Helical minibinder variants against a pyrroline-5-carboxylate reductase domain

The binder covers a surface of exposed aromatic side chains, glycine-containing loops and a largely nonpolar stretch of helix, with charged groups around the edges. That surface belongs to a bacterial protein containing the catalytic N-terminal domain of pyrroline-5-carboxylate reductase.

Target sequence: MKIGIIGAGNMGAALGKIWAKAGHQVIFSYSRDENKLRQLTTSAGETAKAGTPKEAVIQSDVILFAVWAPSLEEVIHAAGSLDGKIVMTCVSGLKPDFTGQTIGLPTDLKISVAETIQQLAPNAKVVEAFNTTFAEIIASDSRQFGDDRPSIFYCGDDVEAKKVVADLIGECGYEAVDAGALIVARSLETLATAWVQFAVASQLFPNLGLKALQR

Starting binder, 68 residues in three helices: FRRVMRRMVRRTRRQLDRMDISPEDRRRFRRILRRVRRLIDRLERNPDEEDMKAFLRLATFLIYFTRI

Computed backbone of the complex, before any changes:
């Protein structure tokens, strides 16, 4: 599959490397540091390359947005048309409060980052995933929690796009759990804040995984 | 305890160094990181409920926004 990664930060680099090593054709894009993109493509292997956001979108079936939330609108504009593309997002907040008073995304449950992406790209098939994991875990050698396979909840409105994303989650070593329609992204983004707080307060960071246990 | 917290700060600093953000925003994150370090040192010397609350809030903020 052809996968465009928009954002060469911690999450985008870690996920893109896994999918490149799984045999997907991966295009890394969007970095303030051009050397970072080159180093990333070298470390990801033969199926990885670098490009602009627009090149990544044109050449790819699936697009991951893994950017700094305040850059999101700029990046979507630079990406060009996302019509008919599967758009995966792990973006976790719209705007940080550098006073340190907020503990995450300020939400009144009226909109999510994922829904904002859908508004900016009405004909994209948006799916949100990876809200309850840490880049350190994704970048680790095994991503194992003993004999347990951690769970990743994902949500979106397009059935076929969700199947594709579920497979990509599985390739990262997670159990993919369908959490429903894209409106659930409001809950997943809120849970991301709680997840970080749980990991810090319990002194388990970064080694905390979520497991869905079905009776 | 303190070994876990110092490891957390070191990991977060590495993630911060890898973030693709403006120099101004990076400086803002570094300021918060220094506040967290000072809180860990204070909590090591003297347990305090308000210092623990501030630590949890600021550490959560750093980790939440540097995981990208």

All structures and outcomes here come from computed models, not from measurements. Each design makes substitutions in the binder and is compared with the parent sequence, meaning the best one so far.

1. With tryptophan in place of Arg28 and glutamine in place of Leu58, the modelled interaction gets much weaker. In the parent, Arg28 on helix 2 lies against the target's Phe98, and Leu58 on helix 3 against its Gly100. The variant has no reliably predicted binding position, so contacts cannot show which change is responsible.

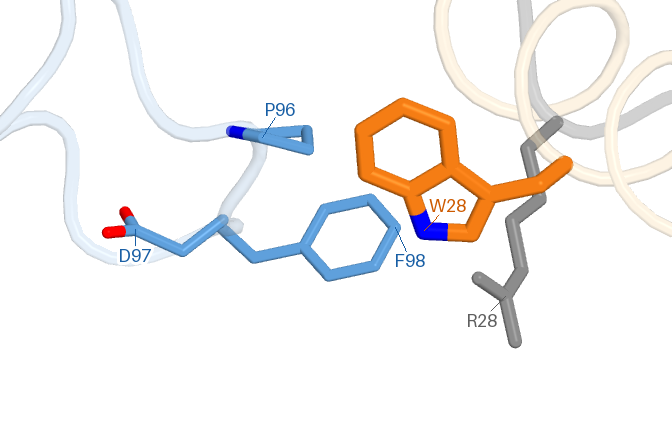
Tryptophan in place of Arg28 near the target's Pro96, Asp97 and Phe98, with the old side chain gray, the new one orange and target residues blue. Dashes in these pictures mark polar contacts in a single prediction; some don't hold up in repeat predictions, and the text doesn't count them.

2. Arginine in place of Gln15 and phenylalanine in place of Tyr64 make the modelled interaction much stronger. On helix 1, Arg15 turns a hydrogen bond with the target's Glu136 into a salt bridge and reaches its Phe205. Phe64 keeps tyrosine's contacts with the target's Ser92, Ala192, Thr193 and Val196 and adds Leu94. Charge pairing and the removal of a hydroxyl from a mostly nonpolar site could both help. This becomes the parent sequence.

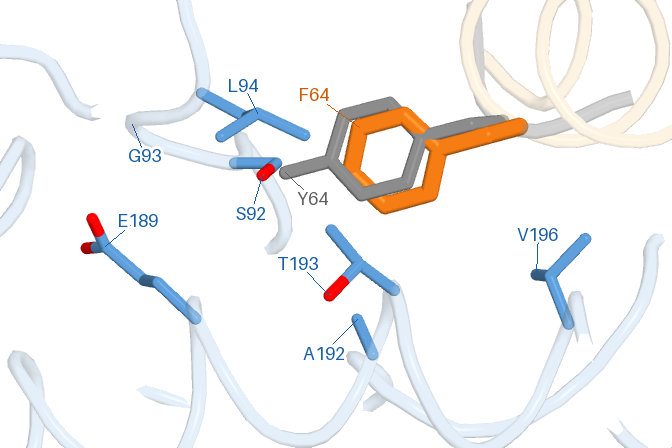
Phenylalanine in place of Tyr64 among the target's Ser92, Leu94, Ala192, Thr193 and Val196.

3. Tyrosine in place of Arg28, together with serine in place of Arg67, leaves the modelled interaction far weaker. Tyr28 makes no lasting contact, and the binder's Phe29 and Ile32 also lose the target's Phe98. At the end of helix 3, Arg67 hydrogen-bonds to the target backbone at Cys90 and Phe130, whereas serine, probably too short, only grazes the target's Met11.

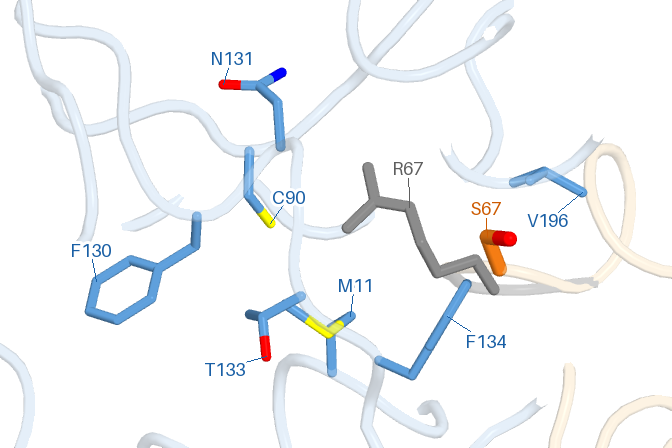
Serine in place of Arg67 near the target's Met11, Cys90 and Phe130.

4. The next design has glutamate in place of Ser22 and tyrosine in place of Phe29, and its modelled interaction is much weaker. The parent's Ser22, in the loop after helix 1, only brushes the target's Arg32, while Phe29 contacts both its Trp68 and Phe98. A hydroxyl may fit poorly between those rings, but no dependable complex is predicted to check this against.

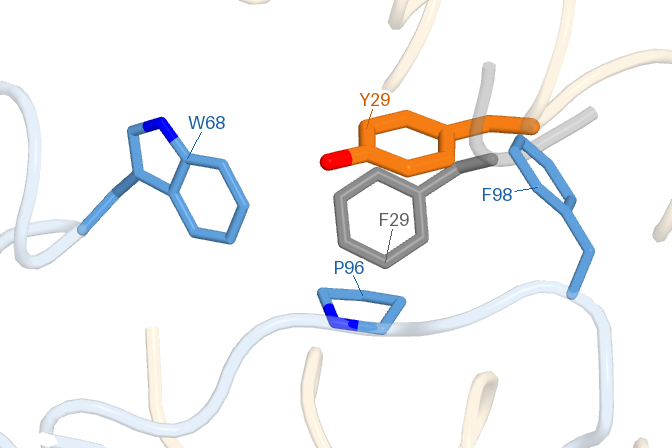
Tyrosine in place of Phe29 near the target's Trp68, Pro96 and Phe98.

5. Given serine in place of both Phe1 and Thr60, the modelled interaction gets stronger. The N-terminal residue now makes only light contact with the target's Gln203, and position 60 on helix 3 eases away from its Ile103, Val196 and Gln197. These thinner contacts do not explain the gain. Both serines pass into the parent sequence.

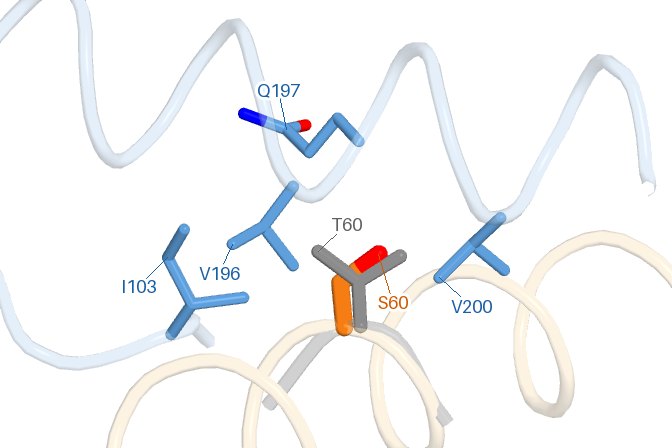
Serine in place of Thr60 beside the target's Ile103, Val196, Gln197 and Val200.

6. Proline in place of Ser22 and glutamine in place of Arg67 strengthen the modelled interaction. Pro22 rests more fully on the target's Arg32 and may stiffen the binder's loop. Gln67 trades arginine's hydrogen bonds for ones to the target backbone at Thr133 and Ala135, contacts Phe134 there, and takes over a backbone bond to the target's Met11 from the binder's Ile68. A medium-length amide seems to suit this site. Both substitutions are carried forward.

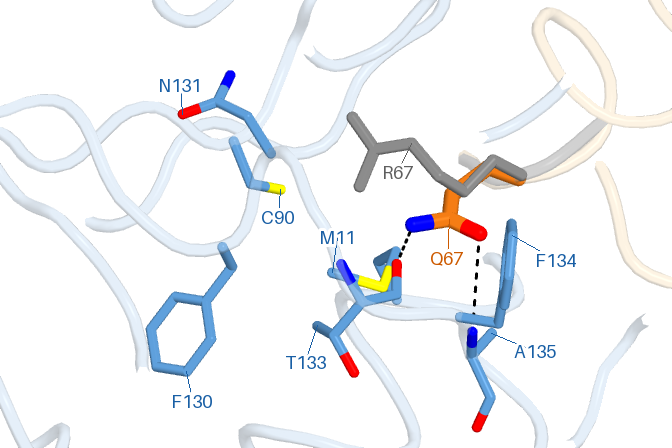
Glutamine in place of Arg67 near the target's Met11, Thr133, Phe134 and Ala135.

7. With asparagine in place of Phe29 and arginine in place of Leu58, the modelled interaction weakens sharply. The binder's placement becomes uncertain. Polar groups replace nonpolar side chains that lay against the target's Trp68, Phe98 and Gly100, a plausible cause, though the two effects cannot be separated.

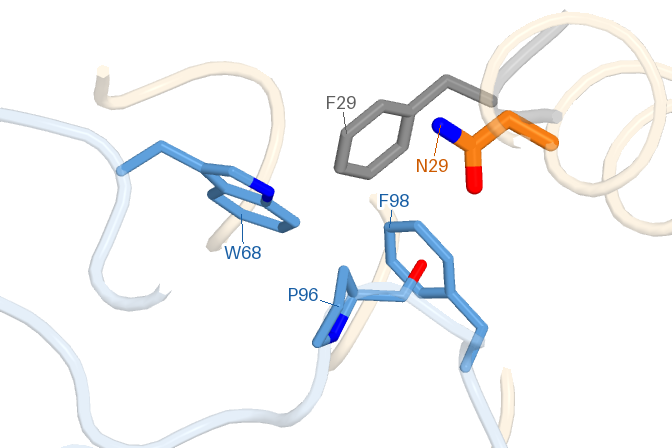
Asparagine in place of Phe29 near the target's Trp68, Pro96 and Phe98.

8. Tryptophan in place of Met19 and histidine in place of Ile68 give a weaker modelled interaction. Trp19, in the loop after helix 1, still meets the target's Trp68, but the binder's Asp25 loses its hydrogen bond to that residue. The C-terminal His68 bonds to the target's Cys90 backbone while giving up packing against Ala66, Cys90 and Val91. Either ring may be an awkward shape for its site.

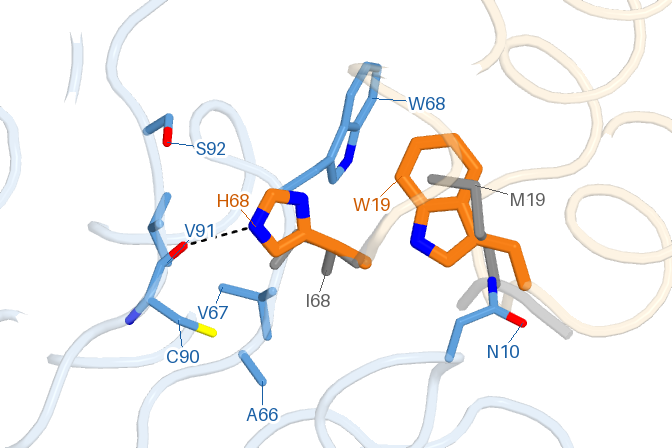
Histidine in place of Ile68 and tryptophan in place of Met19, with the target's Asn10, Val67, Trp68 and Cys90.

9. The modelled interaction is far weaker with tyrosine in place of Met19 and tryptophan in place of Arg28. Tyr19 hardly reaches the target's Trp68. Trp28 keeps contact with the target's Phe98, yet the binder's Asp25 and Arg35 lose their hydrogen bonds to the target's Trp68 and Thr99. The bulky rings may be unsettling helix 2.

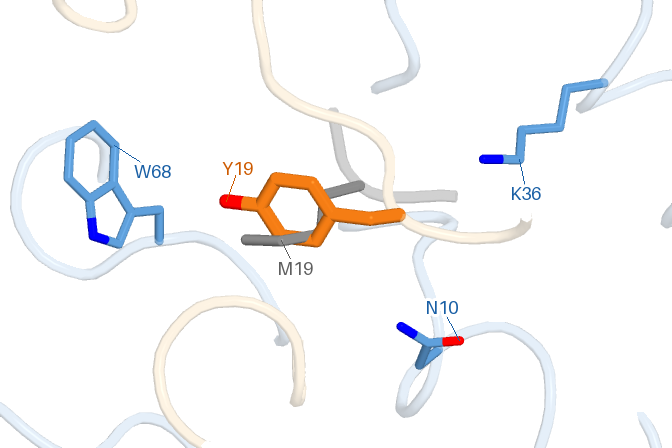
Tyrosine in place of Met19 near the target's Asn10, Lys36 and Trp68.

10. Glutamate in place of Arg15, paired with tyrosine in place of Phe29, weakens the modelled interaction greatly. Glu15 loses the salt bridge to the target's Glu136, which probably now repels it, along with the contact to its Phe205. Tyr29 keeps the target's Phe98 but loses its Trp68, so both changes are suspects.

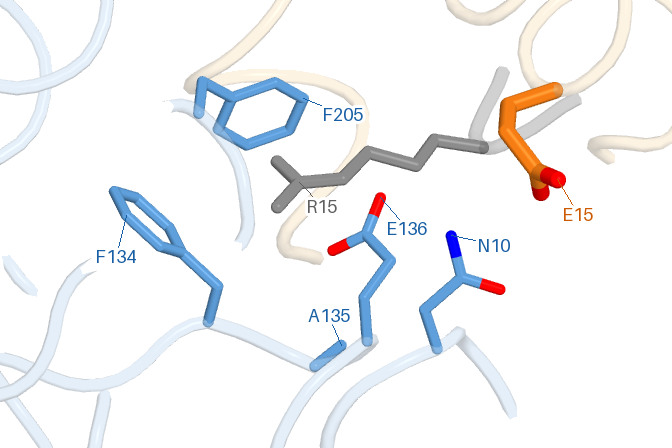
Glutamate in place of Arg15 near the target's Asn10, Glu136 and Phe205.

11. With histidine in place of Leu56 and methionine in place of Phe61, the modelled interaction stays about the same. On helix 3, His56 only skims the target's Val200, which leucine packed against. Met61 gives up the target's Pro96, Asp97 and Ile103 but keeps Phe98 and adds Gly100, suggesting that a flexible nonpolar chain can serve here. The parent sequence is retained.

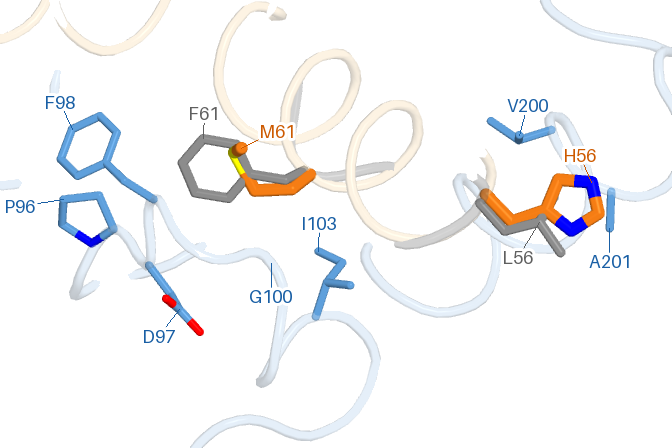
Methionine in place of Phe61 and histidine in place of Leu56, with the target's Phe98, Gly100 and Val200.

12. Leucine in place of Met8 and alanine in place of Met19 make the modelled interaction weaker. Leu8 on helix 1 keeps the target's Val200 and adds its Phe205. Ala19 no longer reaches the target's Trp68, and the binder's Asp20 and Ile21 lose hydrogen bonds to the target's Ser31 and Arg32. That makes alanine the likelier cause.

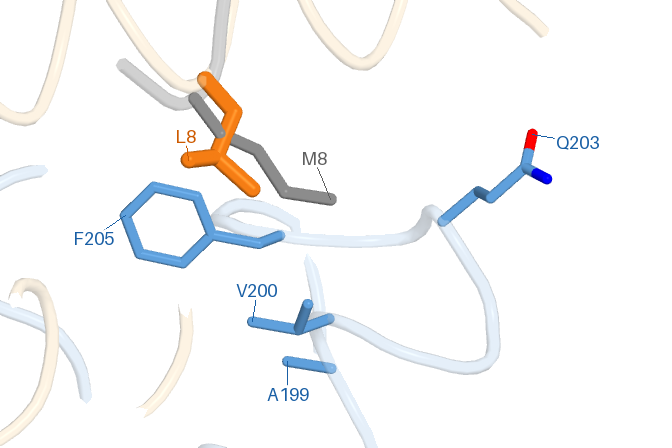
Leucine in place of Met8 beside the target's Val200, Gln203 and Phe205.

13. Asparagine in place of Asp20 and glutamine in place of Ile68 leave the modelled interaction essentially unchanged. Asn20 loses the salt bridge to the target's Lys36 and the hydrogen bonds to its Ser31 and Arg32. Gln68 preserves isoleucine's packing and adds the target's Met11 and a bond to its Cys90 backbone. The effects may cancel, or both may be small. Neither substitution is kept.

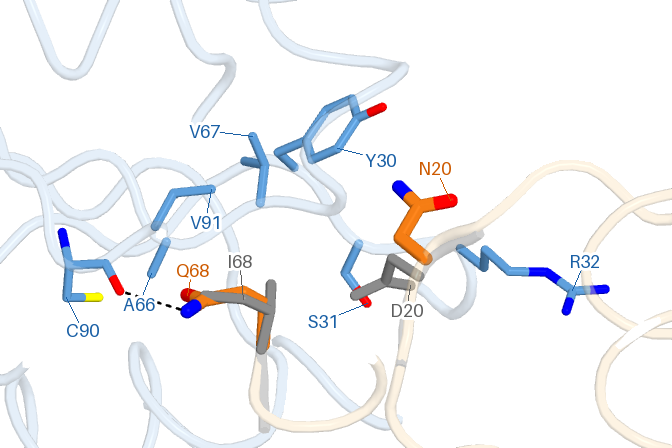
Glutamine in place of Ile68 and asparagine in place of Asp20, with the target's Ser31, Arg32, Val67 and Cys90.

14. With tyrosine in place of Phe55 and isoleucine in place of Phe65, the modelled interaction gets weaker. Position 55 on helix 3 has little contact either way. Further along, Phe65 spans the target's Trp68, Gly93, Lys95, Pro96 and Ile103, while Ile65 holds only Trp68. The branched side chain may fit this site less well than a flat ring.

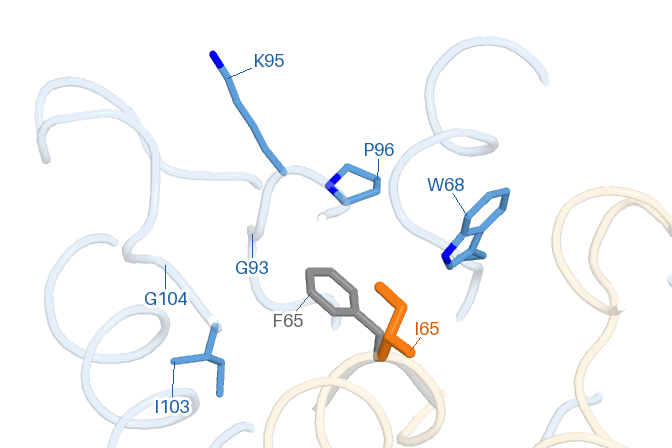
Isoleucine in place of Phe65 near the target's Trp68, Gly93, Pro96 and Ile103.

15. Histidine in place of Phe65 and glutamine in place of Ile68 produce no clear change in the modelled interaction. His65 keeps only the target's Pro96, so lost contacts alone cannot account for design 14. Its flat ring may be tolerated, or Gln68 may compensate through its hydrogen bond to the target's Cys90 and added contacts with Met11 and Trp68 there. The parent sequence stands.

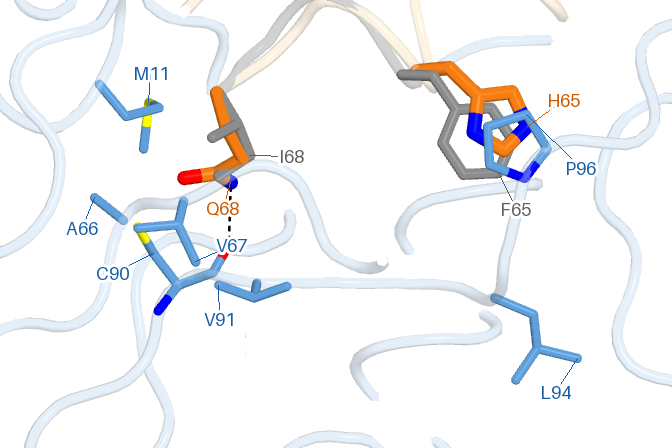
Glutamine in place of Ile68 and histidine in place of Phe65, with the target's Met11, Val67, Cys90 and Pro96.

Design 6 is the best overall, carrying Ser1, Arg15, Pro22, Ser60, Phe64 and Gln67. Its interface is confidently predicted, and its modelled interaction is much stronger than the starting binder's.

Final sequence: SRRVMRRMVRRTRRRLDRMDIPPEDRRRFRRILRRVRRLIDRLERNPDEEDMKAFLRLASFLIFFTQI

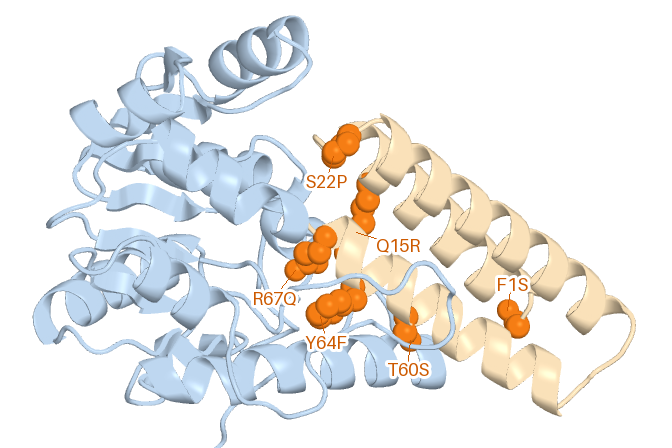
The final complex, with the target pale blue, the binder pale orange and side chains that differ from the start as orange spheres.

Because substitutions came in pairs, each position's role is an inference. The predictions favor a positive side chain at binder position 15 facing the target's Glu136, phenylalanine at 64 against the target's Ala192 to Val196, and glutamine at 67 bonding to the target backbone. Around the target's Trp68 and Phe98, they favor keeping the binder's Met19, Arg28, Phe29 and Leu58. Proline suits binder position 22, a flat ring 65, and serine 1 and 60, while 20, 56, 61 and 68 allow some variation.

The changes to avoid are those seen only in designs predicted to bind more weakly: aromatic rings at binder positions 19 or 28, alanine at 19, polar groups at 29 or 58, a negative charge at 15, isoleucine at 65 and serine at 67.